# Stepwise mutation of a minibinder against an actinomycete carrier domain-containing protein

Target sequence: MGTMTDDIGELMSVVAHTMGDVLLRAPLAPTEDFFDCGGDSMRAVEVLSRLIERYEPVGEEAVERLRSELLTVIFDDASPAALASVIVDHSGIEVET

Starting binder sequence: SNLYDELAEALKNGDDADFFDELYEKARELRKLLKEIAKENPDDEEILKRIKKIRKRIKNFIDELEDYAEEKLEEARQ

In silico complex, binder last:
Amino acid sequence: MGTMTDDIGELMSVVAHTMGDVLLRAPLAPTEDFFDCGGDSMRAVEVLSRLIERYEPVGEEAVERLRSELLTVIFDDASPAALASVIVDHSGIEVET
Amino acid sequence: SNLYDELAEALKNGDDADFFDELYEKARELRKLLKEIAKENPDDEEILKRIKKIRKRIKNFIDELEDYAEEKLEEARQ
Repeated sequence: MGTMTDDIGELMSVVAHTMGDVLLRAPLAPTEDFFDCGGDSMRAVEVLSRLIERYEPVGEEAVERLRSELLTVIFDDASPAALASVIVDHSGIEVET
Repeated sequence: SNLYDELAEALKNGDDADFFDELYEKARELRKLLKEIAKENPDDEEILKRIKKIRKRIKNFIDELEDYAEEKLEEARQ
């Protein structure tokens, strides 16, 4: 697929396009917050559903952790960069710190 | 029974009912956790400011999910 750098850039792009698709607009920029761009809670649920399905890790505990962490981060910083970082940390995709 | 049990019943024809219930419960758990974190860090202005922002978004999320549940229950009663 790609290097670790390509993986996080690819993830940010996927999140940005998912958010844009749900909001019926162009993809969000990496630091644009979903709720500041007109998102509401039900559209946020749809974004989370799509991302969890796509990046589901192995094991019930890992899935529950990814779900919990994505929900937590979206209330704090609902940007493509922030969600991509959580996915990297919790989905089984490894990125060197 | 609570509002969320009624929502789950009304949405049984959709695959999303369990997911909404899980997110609603997680949001309520997070709200409780943030309250505890705020109590544990009364002098940390940065943490408290961040918690205030997150709690506002959680409140909106819970309210909007409850509004959605009310709407779907009304549709099911017709």

The target was a carrier domain-containing protein from Actinomycetes, possibly one domain of it. Its largely helical site combined nonpolar residues (Phe35, Met42, Val45, Leu71, Phe75) with Ser41, Arg67 and the acidic Asp33, Asp36 and Asp76. The 78-residue binder faced it with helices 2 and 3.

All structures and binding effects were computed, not measured. At each step a script mutated the template, the best design so far. Residues below belong to the binder unless assigned to the target.

## Step 1: Asn60Ile

Asn60, in helix 3, grazed target Ser41. Isoleucine left predicted binding about the same and was not kept. It remained just as peripheral, which probably explains the indifference.

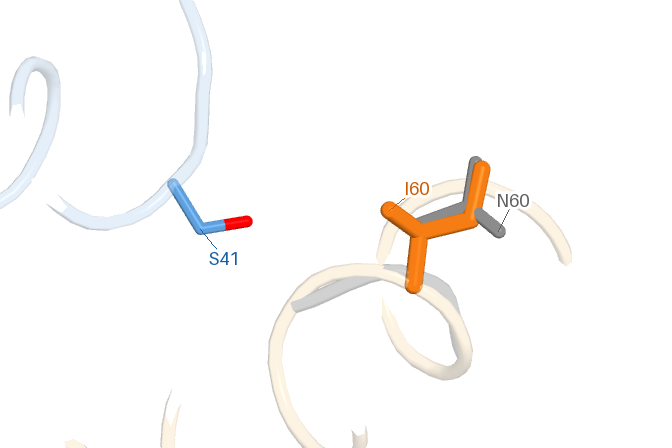
Asn60Ile near target Ser41, with the old side chain gray, the new one orange and target residues blue. Here and below, any dashes link polar atoms that lie close in one sampled model; some don't hold up in repeat predictions, and the text doesn't count them.

## Step 2: Glu22Lys/Leu30Val

In helix 2, Glu22 formed a salt bridge with target Arg67, and Leu30 lay against target Thr72 and Phe75. The variant ranked worse and was dropped. Lys22 touched target Glu64 and Arg67 without a salt bridge, while the shorter Val30 lost steady contact. Either change could have been responsible.

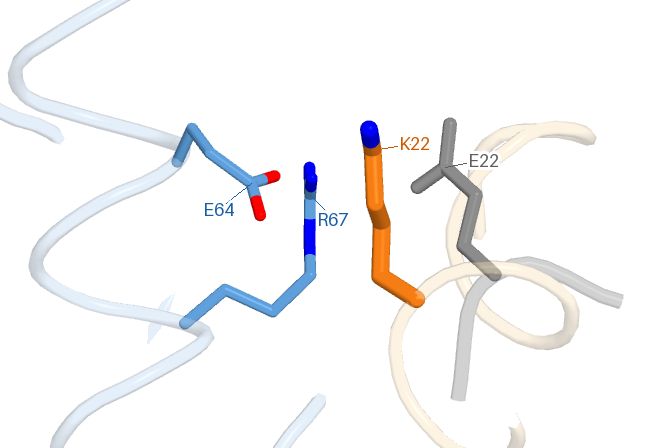
Glu22Lys with target Glu64 and Arg67.

## Step 3: Leu30Gly/Tyr68Ile

Leu30 covered target Thr72 and Phe75, and Tyr68 in helix 3 met target Met42. A large predicted loss ruled this pair out. Ile68 still reached the methionine, but Gly30 made no lasting contact. Glycine removes nonpolar surface and tends to destabilize helices, making it a plausible, though unisolated, cause.

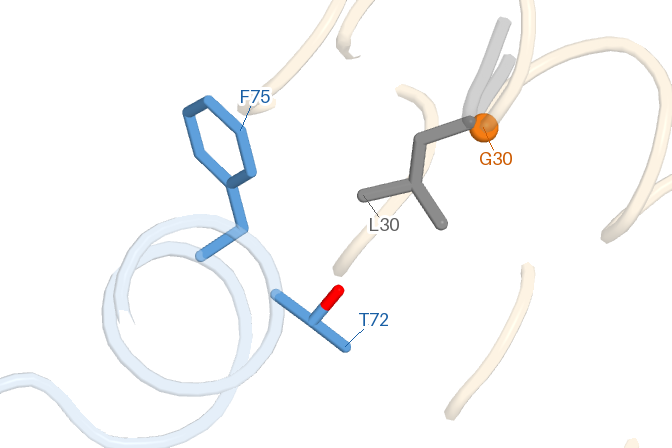
Leu30Gly with target Thr72 and Phe75.

## Step 4: Glu64Leu

The binder's Glu64, in helix 3, hydrogen-bonded to the side chain and backbone of target Ser41. Leucine was predicted to weaken binding greatly and was rejected. It rested against target Asp40, Ser41 and Met42, and the Phe61 backbone gained a hydrogen bond to that serine, but Phe20 and Leu30 lost some packing. The new contacts apparently could not replace a hydrogen-bonding carboxylate.

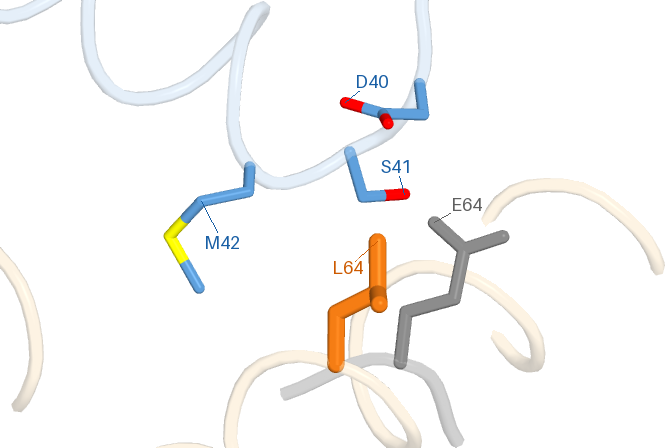
Glu64Leu with target Asp40, Ser41 and Met42.

## Step 5: Asn60Leu/Phe61Tyr

Asn60 was marginal, whereas Phe61 sat among target Ser41, Val45, Leu71 and Phe75. The variant ranked far worse and was discarded. It could not be placed reliably on the target. Burying a tyrosine hydroxyl in mostly nonpolar surroundings may have been costly, although that mutation was not tested alone.

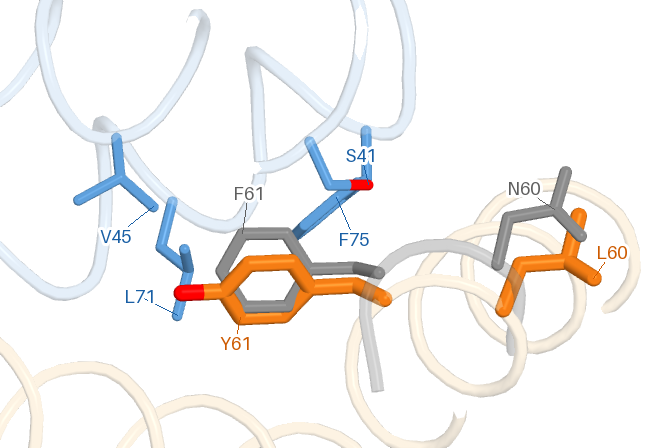
Asn60Leu/Phe61Tyr with target Ser41, Val45, Leu71 and Phe75.

## Step 6: Asn60Met/Glu64Arg

Both original residues faced target Ser41, Asn60 loosely and Glu64 through hydrogen bonds. The variant was predicted to bind much more weakly, so the template stood. Met60 reached target Phe35, but Arg64 touched the serine without hydrogen bonding, and Arg57 lost its salt bridge to target Asp36. As in step 4, the missing carboxylate was a likely factor.

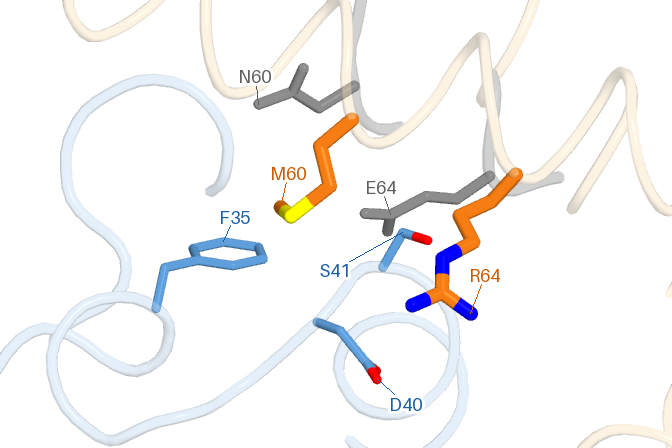
Asn60Met/Glu64Arg with target Phe35, Asp40 and Ser41.

## Step 7: Leu65Ile/Tyr68Phe

Leu65 and Tyr68, in helix 3, both leaned on target Met42. The ranking hardly moved, and neither mutation was kept. Phe68 preserved the contact while Ile65 loosened it, suggesting that the tyrosine hydroxyl was dispensable.

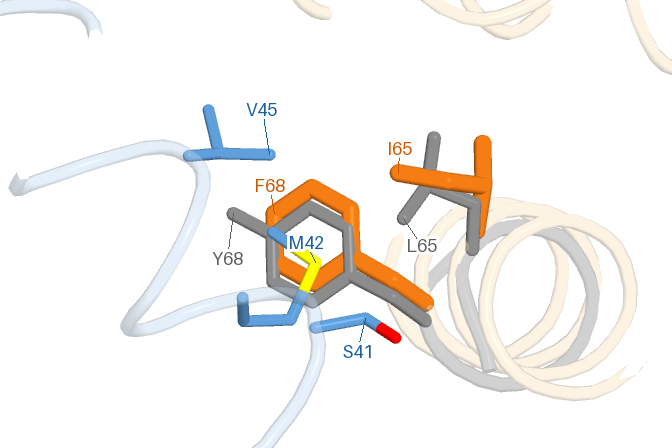
Leu65Ile/Tyr68Phe with target Ser41, Met42 and Val45.

## Step 8: Lys53Phe

Lys53, in helix 3, hydrogen-bonded to the backbone of target Asp76. Phenylalanine gave a predicted gain, and this variant became the template. The ring only brushed target Phe75 and Asp76, so the contacts did not explain the improvement.

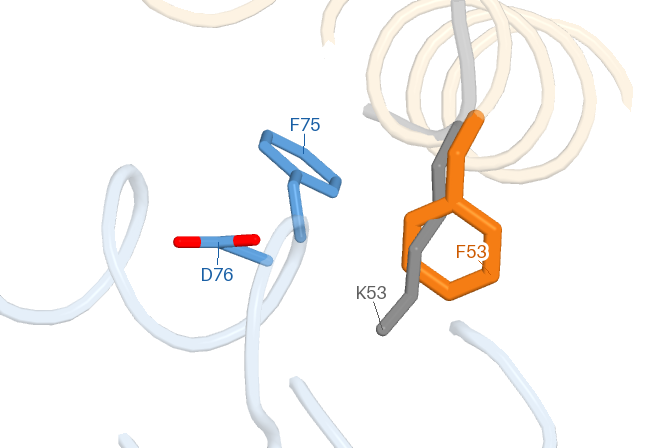
Lys53Phe with target Phe75 and Asp76.

## Step 9: Phe19Leu/Asn60Ser

Phe19, in helix 2, spanned target Val45, Leu48, Ser49, Ile52 and Arg67, while Asn60 skimmed target Ser41. The pair ranked far worse and was dropped. Ser60 stayed marginal, but Leu19 retained only target Ser49. Leucine was probably too small to cover the surface beneath the ring.

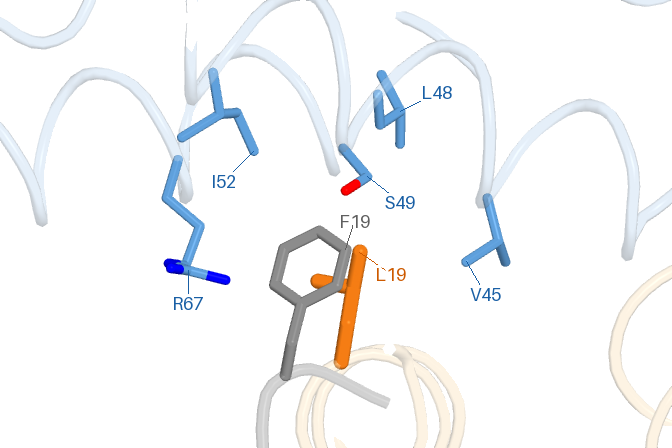
Phe19Leu with target Val45, Leu48, Ser49, Ile52 and Arg67.

## Step 10: Phe61Thr/Leu65Ser

Phe61 contacted target Ser41, Val45, Leu71 and Phe75, and Leu65 lightly touched target Ser41, Met42 and Val45. The predicted loss was large, and the template was retained. Thr61 hydrogen-bonded to target Ser41 and kept target Phe75 but lost its other partners, and Ser65 disengaged. New packing by Asp16, Phe19 and Leu23 apparently could not offset the lost nonpolar bulk.

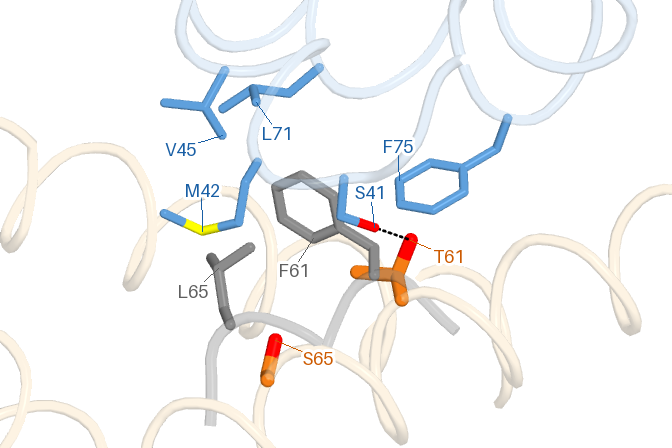
Phe61Thr/Leu65Ser with target Ser41, Met42, Val45, Leu71 and Phe75.

## Step 11: Glu6His/Ala27Ile

Glu6, in helix 1, had no stable target partner, while Ala27 in helix 2 abutted target Phe75. Predicted to bind more weakly, the variant was set aside. His6 stayed off the interface and Ile27 kept its contact, but Phe19 lost target Leu48, Ser49 and Ile52. The bulkier isoleucine may have shifted helix 2.

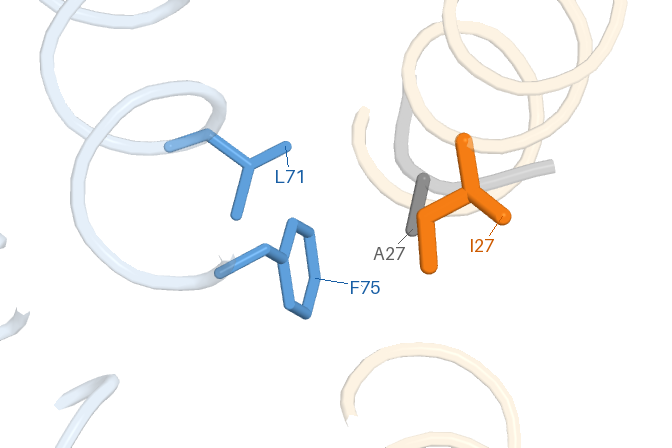
Ala27Ile with target Leu71 and Phe75.

## Step 12: Tyr4Lys/Arg57Leu

Tyr4, in helix 1, lay outside the interface. Arg57, in helix 3, formed salt bridges with target Asp33 and Asp36 and lay against target Phe35 and Phe75. The variant ranked far worse and was rejected. No dependable binding mode emerged. Lost charge pairing was a plausible cause, though Tyr4Lys might also have disturbed the fold.

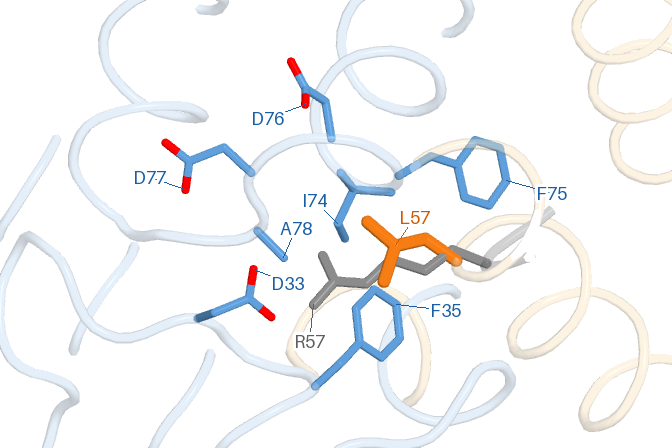
Arg57Leu, overlaid on the template's pose, with target Asp33, Phe35, Ile74, Phe75, Asp76, Asp77 and Ala78.

## Step 13: Glu22Ser/Phe53Arg

Glu22 paired with target Arg67 but also lay near the like-charged target Glu64. Phe53 grazed target Phe75 and Asp76. Predicted binding was essentially unchanged, as was the choice of template. Ser22 hydrogen-bonded to target Glu64, and Arg53 formed a salt bridge with target Asp76. The mutations may have been neutral or may have offset each other.

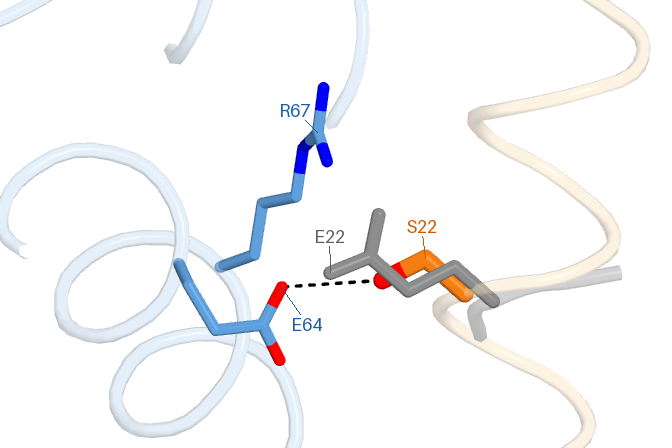
Glu22Ser with target Glu64 and Arg67.

## Step 14: Phe20Leu/Glu64Asp

Phe20, in helix 2, touched target Met42, and the binder's Glu64 hydrogen-bonded to target Ser41. The variant was predicted to bind more tightly and became the template. Leu20 reached target Met42 and Val45, although Lys26 lost target Leu71. Asp64 kept the bond to the serine's side chain, but not to its backbone. A better-fitting leucine, a shorter carboxylate or both could have helped.

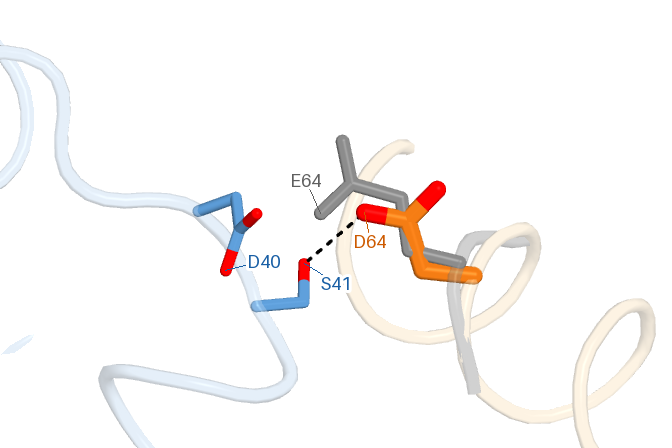
Glu64Asp with target Asp40 and Ser41.

## Step 15: Phe53Leu/Ile58Leu

In helix 3, Phe53 now rested on target Asp76, and Ile58 on target Phe75. These mutations brought a large predicted loss and were not kept. Leu53 made only slight contact. Leu58 still met target Phe75, but Ala27 and Leu30 no longer did, suggesting that altered side-chain shape disrupted packing around that ring.

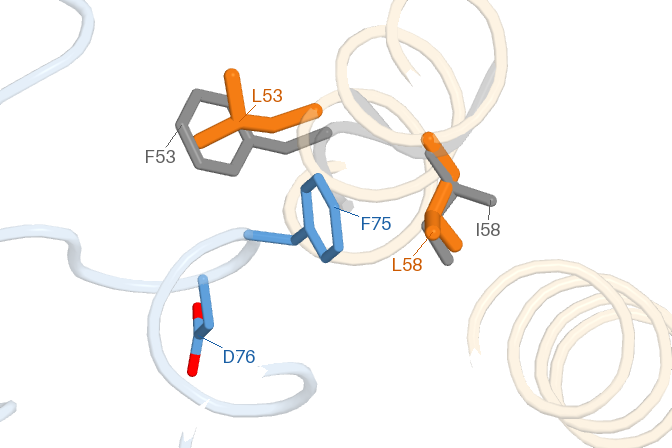
Phe53Leu/Ile58Leu with target Phe75 and Asp76.

## Step 16: Asn60Lys

Asn60 still made only glancing contact with target Ser41. The lysine variant ranked about level with the template and did not replace it. Like isoleucine earlier, lysine found no new partner, consistent with a tolerant edge position.

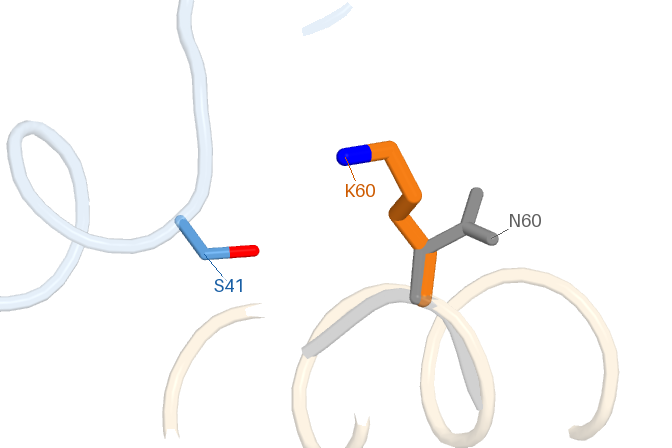
Asn60Lys with target Ser41.

## Step 17: Arg57Tyr

Arg57 bridged target Asp33 and Asp36 while lying along target Phe35 and Phe75. Tyrosine was predicted to weaken binding severely and was discarded. The variant's placement was uncertain, as in step 12. This single mutation suggested that an aromatic ring could not substitute for arginine's charge and reach.

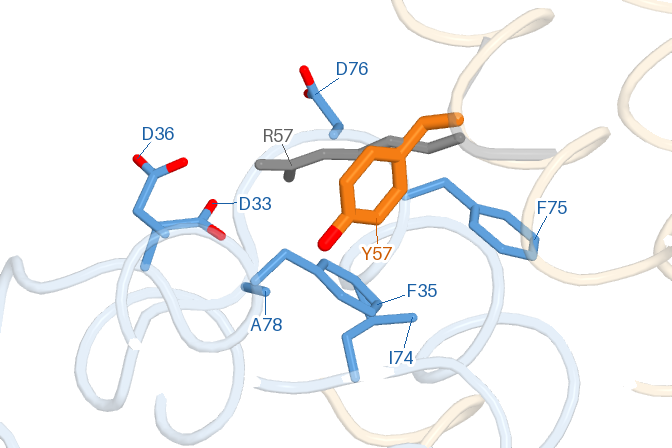
Arg57Tyr, overlaid on the template's pose, with target Asp33, Phe35, Asp36, Ile74, Phe75, Asp76 and Ala78.

## Step 18: Lys12Gly/Glu22Ser

Lys12 occupied a loop without persistent target contact. Glu22 remained paired with target Arg67, close to target Glu64. The variant ranked better and became the template. Ser22 hydrogen-bonded to target Arg67, Lys26 gained target Ser68, and Phe19 lost target Leu48. Serine may have relieved charge repulsion, or Gly12, still off the interface, may have eased the loop. Neither was tested alone, and the pair containing Ser22 in step 13 had shown no predicted gain.

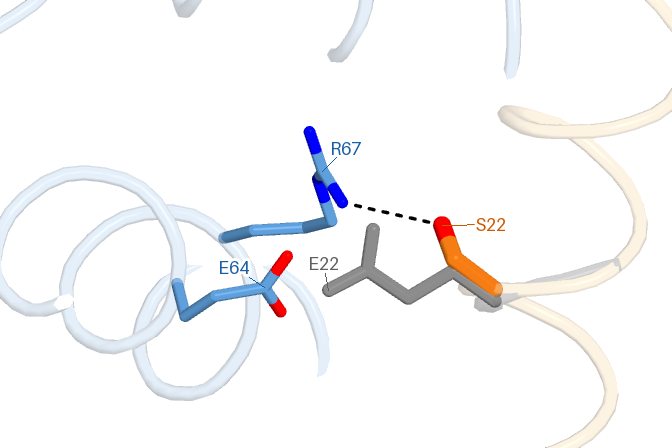
Glu22Ser with target Glu64 and Arg67.

## Step 19: Asp15Glu/Asp18Glu

Neither aspartate, early in helix 2, engaged the target consistently. The mutations made little predicted difference and were not adopted. Arg57 gained a hydrogen bond to the backbone of target Ile74, but both glutamates stayed off the interface and preserved the charge, probably explaining the similar ranking.

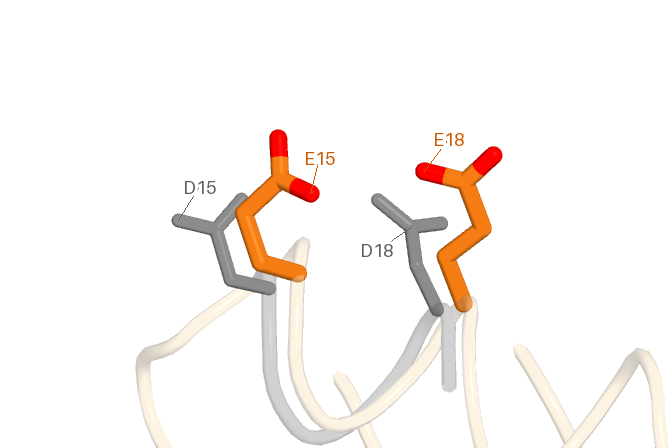
Asp15Glu/Asp18Glu, with no target residue close enough to be drawn.

## The final design

The best design came from step 18 and carried Lys12Gly/Phe20Leu/Glu22Ser/Lys53Phe/Glu64Asp. It ranked far better than the start, and its interface was predicted with confidence.

Final binder sequence: SNLYDELAEALGNGDDADFLDSLYEKARELRKLLKEIAKENPDDEEILKRIKFIRKRIKNFIDDLEDYAEEKLEEARQ

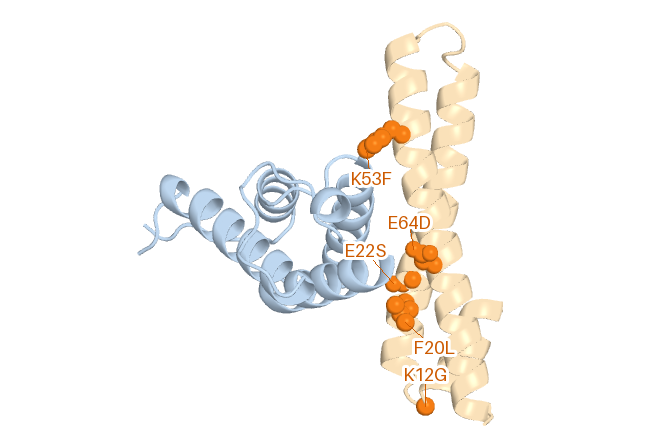
The final complex, with the target pale blue, the binder pale orange and side chains differing from the start as orange spheres.

## What the predictions favored

The predictions favored a nonpolar center, with Phe19 over target Val45 and Ile52, and Phe61 against target Val45, Leu71 and Phe75. Leu23 added to this packing, while a small Ala27, Leu30, Ile54 and Ile58 surrounded target Phe75. Single mutations supported polar anchors beside the center: arginine at 57 for target Asp33 and Asp36, and a carboxylate at 64 for target Ser41. Phenylalanine was preferred to lysine at 53, whereas Leu20 with Asp64, and Gly12 with Ser22, were supported only as pairs. Position 60 tolerated isoleucine and lysine.

The clearest changes to avoid were removing the positive charge at 57 or the carboxylate at 64. Paired mutations also argued against shrinking Phe19, Leu30 or Phe61, adding a hydroxyl at 61, enlarging Ala27, and placing leucines at both 53 and 58.